# Mutational analysis of a minibinder against a Streptomyces DciA family protein

Target sequence (a DciA family protein, possibly a single domain): MTERRMVAPAADGSVLAQFNNILAAAAPELAGHVRAVQFDADIGRLDVTPDAPAYGTQLRWRAPELIEAANERVQGANVRAVHIQGPGPPRRPPTRPCIR

Starting minibinder, 88 residues: SRQVRELERMFRENERMFDRLLRMASGEHRRRLEDLRRFQRSMHRDVMARINAVTDPREKQDLIDLLREHLMAVRMELEKIEYEILNQ

Structure prediction before any mutation:
């Protein structure tokens, strides 16, 4: 078994893999209400989707702490921004209760 | 100020809607309402405290705009939950 020179993991994969830990450190009240969608390491943008727009406003309020926690936990991540991803202003889409 | 009074009115209107819907809700709907109410109360308290502490007028206006958007988003979620309750 040959020990290879360490290659830092891709920051986009590491930020996503650690997102729940990052969230717990920075804004535990959002646990279960937001999920990470992608991290664009080239520009440092973490895309996050909330379960409802109200949790998106909290994300904007807590974004500095989230950025700080991500950079503390994922060396080399260089997170610069949190982008709330989702459809435009909420609308009443046609939906049917699925199931049952 | 006028804008702060508007924010407090919006919060109270949402609180009245929470009271009404919680009398009708059970199961998952009740849990969603209770979680959202706790979340709104916490955020309203925290952001309003910052609004009252900040002296820079631009920062104050940004916080007012954030809290207004939050209160509107909570109302929209309440209306969605109401629709689900009435149509189950």
């Amino acid at each position: 078994m040959t020990e290879r020179r360490m290659v830092a993991p891709a920051a986009d994969g590491s930020v996503l893999a650690q997102f729940n830990n990052i969230l717990a450190a920075a804004a535990p009240e959002l646990a279960g209400h937001v999920r990470a969608v992608q991290f664009d390491a080239d520009i440092g943008r973490l895309d996050v989707t909330p379960d409802a727009p109200a949790y998106g406003t909290q994300l904007r309020w807590r974004a500095p702490e989230l950025i700080e926690a991500a950079n503390e936990r994922v060396q080399g991540a260089n997170v610069r921004a949190v982008h709330i991803q989702g459809p435009g202003p909420p609308r009443r889409p046609p939906t049917r209760p699925c199931i049952r | 100020s006028r804008q702060v009074r508007e924010l407090e009115r919006m919060f109270r209107e949402n609180e009245r809607m929470f009271d009404r819907l919680l009398r009708m809700a059970s199961g998952e709907h009740r849990r969603r309402l209770e979680d959202l109410r706790r979340f709104q109360r916490s955020m309203h308290r925290d952001v309003m405290a910052r609004i009252n502490a900040v002296t820079d007028p631009r920062e104050k206006q940004d916080l007012i705009d954030l809290l207004r958007e939050h209160l509107m988003a909570v109302r929209m979620e309440l209306e969605k939950i109401e629709y689900e309750i009435l149509n189950q």

The target site comprised helical residues Glu29, Leu30, Pro53, Ala54, Tyr55, Thr57, Gln58, Arg60 and Trp61, with loop residues including His33 and Ala52. The binder faced it with its second and third helices. All structures and binding effects were computed, so they are predictions and not measurements. Each mutant of the binder was compared with the parent sequence, the best design up to that point.

## 1. Leu66Ala

Leu66Ala was predicted to weaken binding greatly. In helix 3, the leucine had rested against target Thr57, Arg60 and Trp61, whereas the mutant had no reliable bound pose. Alanine probably left too little hydrophobic surface to cover this patch.

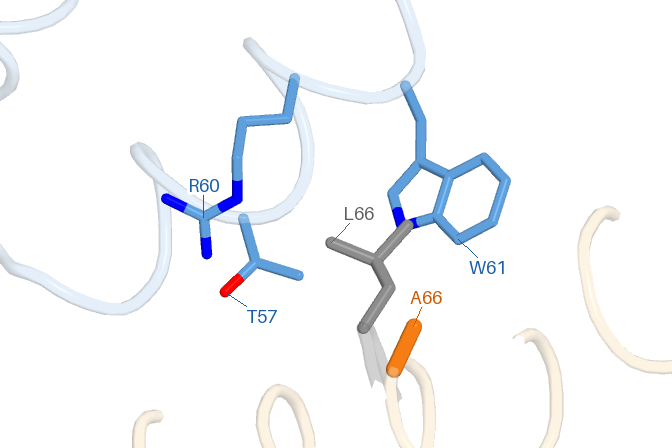
Leu66Ala beside target Thr57, Arg60 and Trp61, with the old side chain gray, the new one orange and target residues blue. In every panel, a dashed line is a polar contact in that particular model; the description keeps to bonds found in a majority of the models.

## 2. Met43Asn

Met43Asn outperformed in silico and became the parent sequence. The helix 2 methionine had touched target Thr57, Gln58 and Trp61, while asparagine met only Gln58, forming a hydrogen bond. The pose shifted, bringing binder Leu36 onto target Tyr55 and Phe39 onto target Leu30, but separating binder Leu66 and His70 from Thr57. The gain may have reflected this rearrangement as much as the new bond.

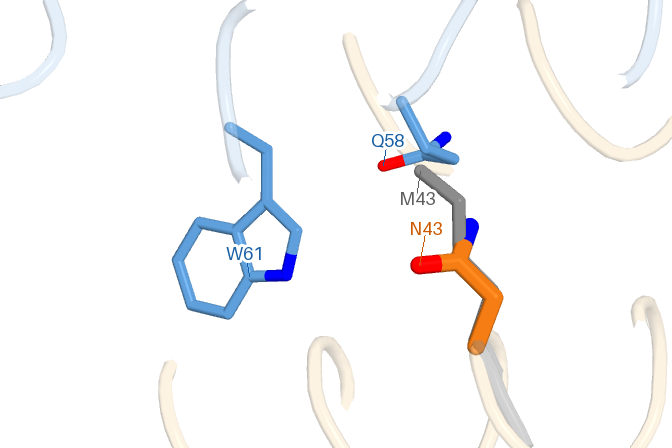
Met43Asn with target Gln58 and Trp61, the old binder superimposed on the new pose.

## 3. Asp35Arg

With Asp35Arg, the binder was far less likely to bind, by the model. The helix 2 aspartate had hydrogen-bonded to target His33, and no dependable pose was found with arginine. A long cationic side chain was presumably a poor substitute for a compact hydrogen-bond acceptor.

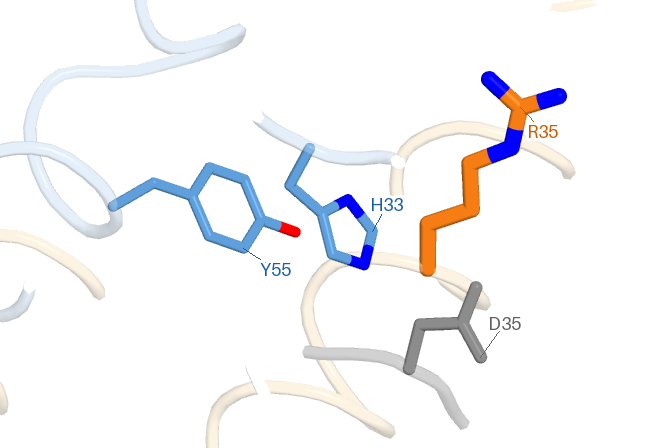
Asp35Arg with target His33 and Tyr55.

## 4. Leu36Ile

Leu36Ile was predicted to bind much worse. Leucine had packed against target Tyr55, with a backbone hydrogen bond as well, but the mutant could not be placed confidently. Isoleucine branches closer to the backbone, which may have disturbed this fit or helix 2 itself.

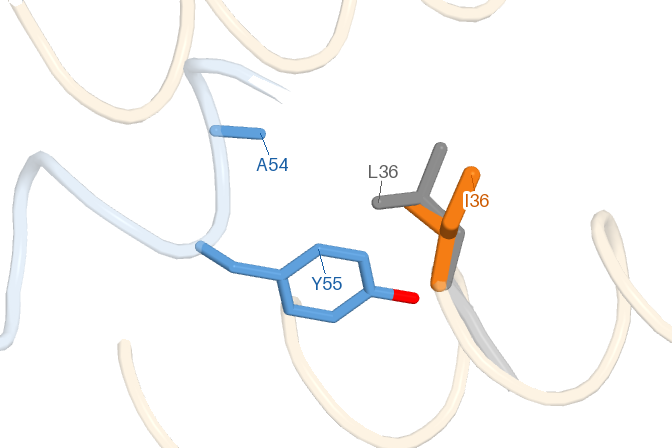
Leu36Ile with target Ala54 and Tyr55, the mutant superimposed on the earlier pose.

## 5. Arg31His and Glu59Ile

Together, Arg31His and Glu59Ile underperformed in silico. Binder Arg31 had only grazed target His33, and neither its replacement nor either residue at position 59 made steady contact. The pose moved, but the contacts did not explain the decline.

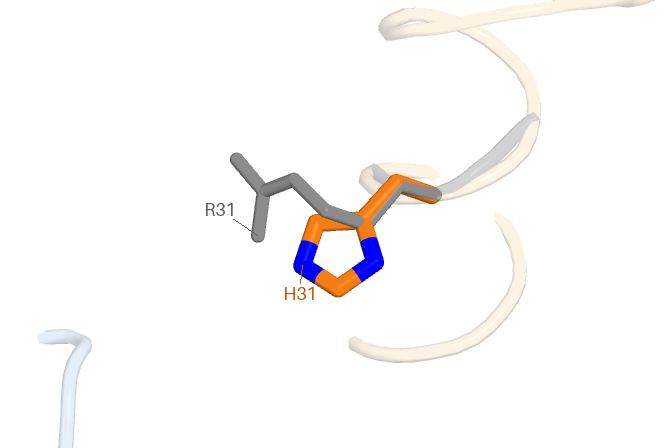
Arg31His, with no target residue near enough to draw.

## 6. Ala73Leu

Ala73Leu was predicted to bind more tightly and was carried forward. The helix 3 alanine had touched only target Ala54, whereas leucine, in a shifted pose, also reached Pro53 and Pro89. The larger side chain probably buried more of this nonpolar surface.

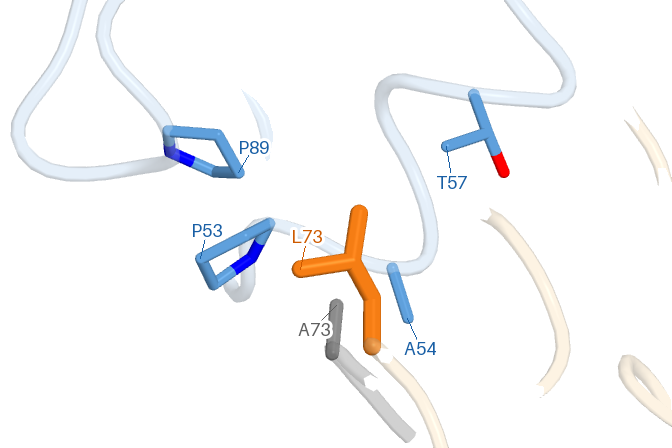
Ala73Leu with target Pro53, Ala54, Thr57 and Pro89.

## 7. Glu77Arg

A large loss of predicted binding followed Glu77Arg. The glutamate, one turn beyond binder Leu73, had lain against target Ala52, and arginine yielded no convincing complex. Added bulk or reversed charge could have been responsible, although that contact alone did not explain so large an effect.

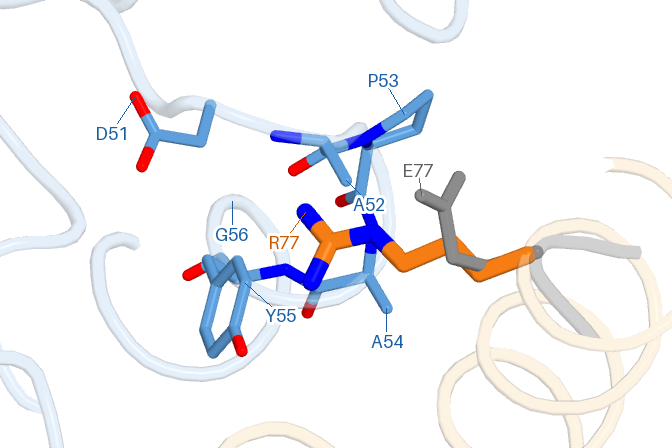
Glu77Arg beside target Asp51 through Gly56, the mutant superimposed on the earlier pose.

## 8. Glu59Asn

Glu59Asn left predicted binding essentially unchanged and was not retained. Neither side chain steadily engaged the target, suggesting that the charge at this helix 3 position mattered little.

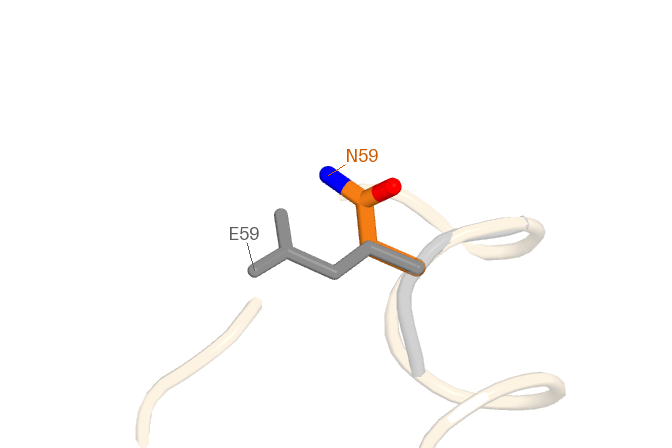
Glu59Asn, with no target residue near enough to draw.

## 9. Phe39Tyr

Phe39Tyr performed about as well as the parent sequence in silico and was not adopted. Tyrosine preserved the ring's packing against target Glu29, Leu30, Ala54, Tyr55 and Gln58, and added hydrogen bonds to the backbone of Ala54 and Gln58. These bonds may only have repaid the cost of removing water from the hydroxyl.

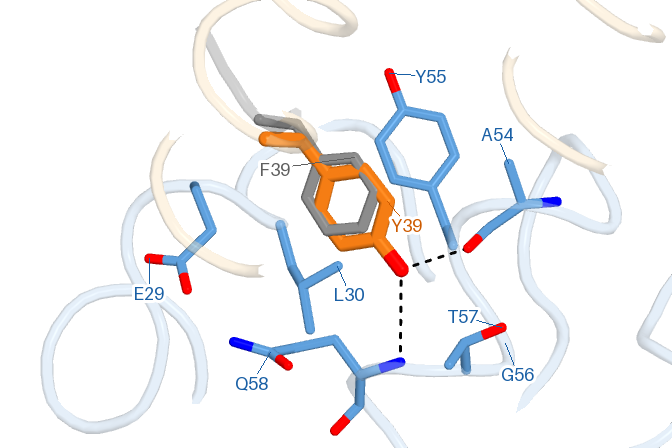
Phe39Tyr with target Glu29, Leu30 and Ala54 through Gln58.

## 10. Leu66Trp

The Leu66Trp mutant was predicted to bind more weakly. Leucine in the parent sequence touched target Trp61, while tryptophan also reached Thr57, Gln58 and Pro97. However, the pose shifted, and binder Ser42 and Asn43 lost their packing on target Glu29 and Gln58, respectively. Taken with the alanine result, this suggested that position 66 suited an intermediate size.

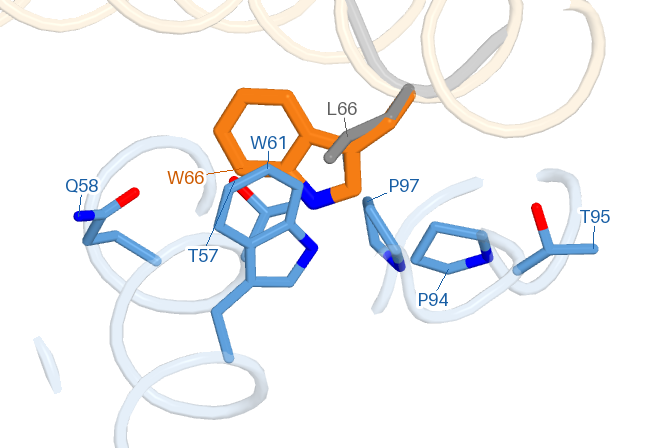
Leu66Trp with target Thr57, Gln58, Trp61 and Pro97, the old binder superimposed on the new pose.

## 11. Asp35Glu and Glu59Arg

Combining Asp35Glu with Glu59Arg was predicted to weaken binding. Glutamate kept the hydrogen bond and packing with target His33, and position 59 remained without a steady partner. The contacts therefore offered no explanation, and neither mutation could be singled out.

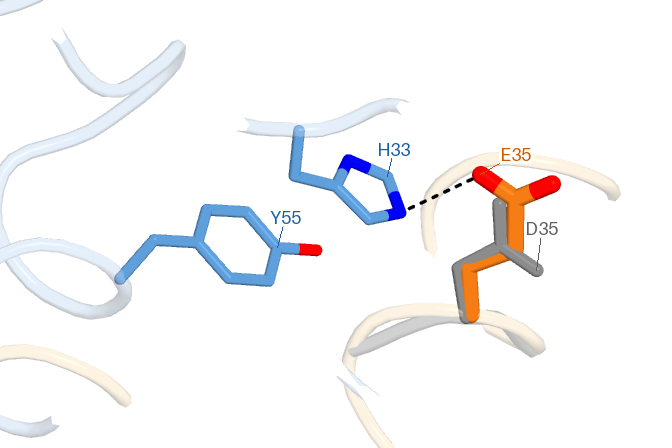
Asp35Glu with target His33 and Tyr55.

## 12. Asp35Met and Arg50Leu

Asp35Met with Arg50Leu underperformed by a wide margin in silico. Methionine still touched target His33 but lost the hydrogen bond, while leucine, like arginine, lay against target Trp61. The pose also shifted. The missing bond was a plausible cause, though the mutations were not tested separately.

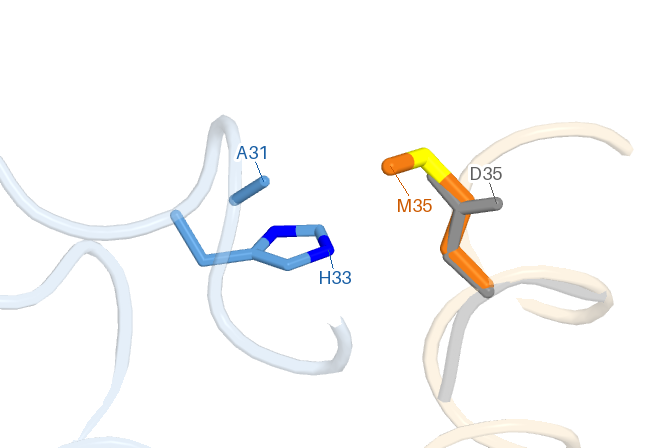
Asp35Met with target Ala31 and His33.

## 13. Phe39Gln and Ser42Lys

The pair Phe39Gln and Ser42Lys was less likely to bind, by the model. Glutamine hydrogen-bonded to target Gln58 and stayed on Tyr55, but gave up Glu29, Leu30 and Ala54. Lysine, like serine, touched target Glu29, yet brought positive charge near target Arg62. Repulsion, or a polar group in a formerly hydrophobic position, may have contributed.

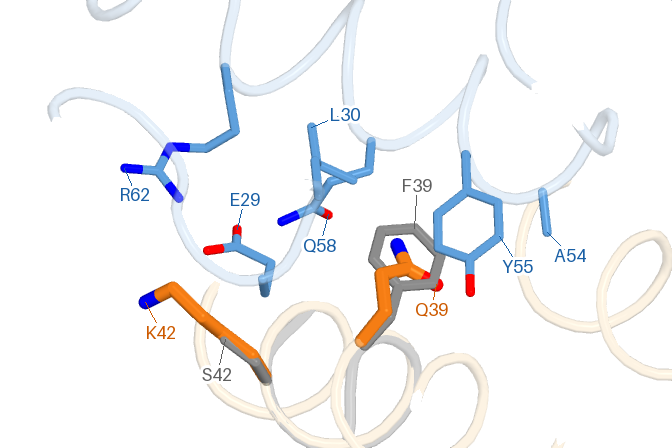
Phe39Gln and Ser42Lys with target Glu29, Leu30, Ala54, Tyr55, Gln58 and Arg62.

## 14. Phe39Val and Asn43Met

Phe39Val with Asn43Met was predicted to bind better, and this mutant became the parent sequence. Valine kept target Glu29, Tyr55 and Gln58 while releasing Leu30 and Ala54, and the restored methionine extended from Gln58 to Thr57 and Trp61. Binder His70 gained a hydrogen bond to the target Ala54 backbone, and binder Asp46 no longer sat near the like-charged target Glu29. Since asparagine had earlier outperformed methionine, the preference at position 43 may have depended on its neighbors, but neither mutation could be credited alone.

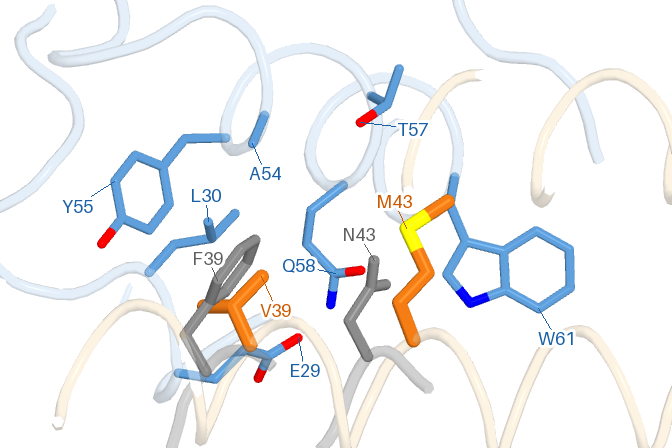
Phe39Val and Asn43Met with target Glu29, Leu30, Ala54, Tyr55, Thr57, Gln58 and Trp61.

## 15. Arg50Glu

Predicted binding was about the same with Arg50Glu, and the parent sequence was kept. Both side chains lay against target Trp61 despite their opposite charges, suggesting that this helix 2 contact relied on packing more than electrostatics.

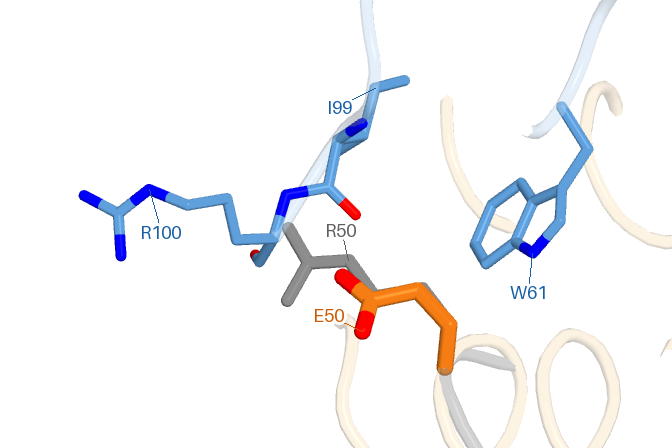
Arg50Glu with target Trp61, Ile99 and Arg100.

## 16. Asp35Gln and His70Ser

Asp35Gln together with His70Ser was predicted to bind worse. Glutamine still touched target His33 but hydrogen-bonded to the target Glu29 backbone instead. Serine retained contact with target Thr57 while losing histidine's bonds to Thr57 and Ala54, and binder Leu63 left target Trp61. Either mutation could have accounted for the decline.

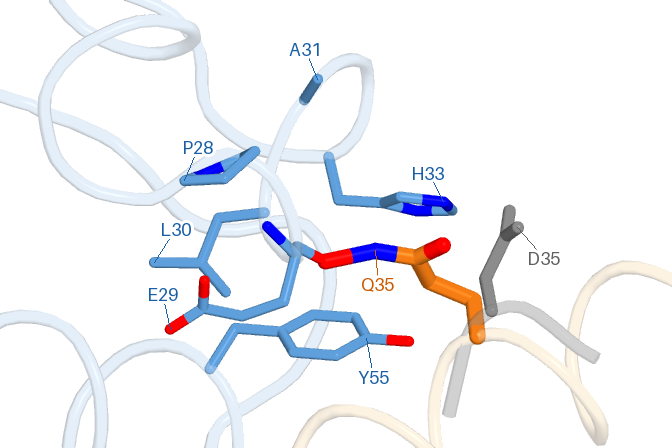
Asp35Gln with target Pro28 through Ala31, His33 and Tyr55.

## The final design and the target's preferences

The best design was mutant 14: SRQVRELERMFRENERMFDRLLRMASGEHRRRLEDLRRVQRSMHRDVMARINAVTDPREKQDLIDLLREHLMLVRMELEKIEYEILNQ

It differed from the start only by Phe39Val and Ala73Leu, yet was predicted to bind far better, with a confidently modeled interface.

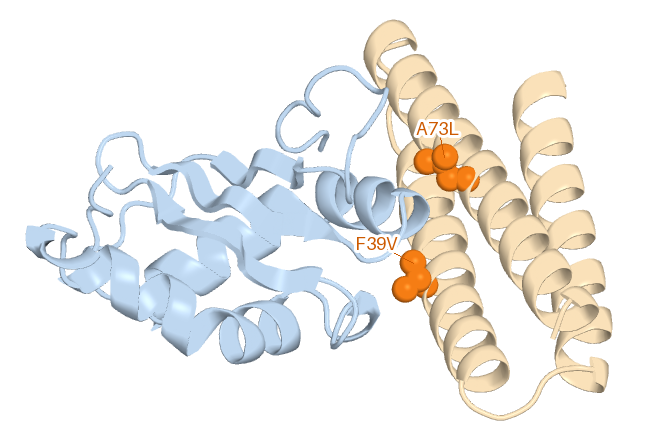
The final complex, with the target pale blue, the binder pale orange and side chains differing from the start as orange spheres.

The predictions favored medium-sized hydrophobic side chains along the target's helical face: binder Leu66 against Thr57 and Trp61, Leu73 over Pro53 and Ala54, and Leu36 on Tyr55. Val39 and Met43 were favored as a pair around target Gln58, while binder Asp46, Val47, Arg50 and Leu63 also covered Trp61. Polar contacts completed the interface, with binder Asp35 bonded to target His33, His70 to Ala54 and Thr57, and Glu69 salt-bridged to Arg60, although Glu69 was never varied.

The predictions disfavored alanine or tryptophan at binder position 66, isoleucine at 36, and arginine at 35 or 77. Every mutant lacking Asp35 fared worse, though most carried a second mutation, and Lys42 and Ser70 warranted caution on similarly paired evidence. Glu50 and Asn59 were tolerated, and additional hydrogen bonds, as with Tyr39, did not by themselves improve predicted binding.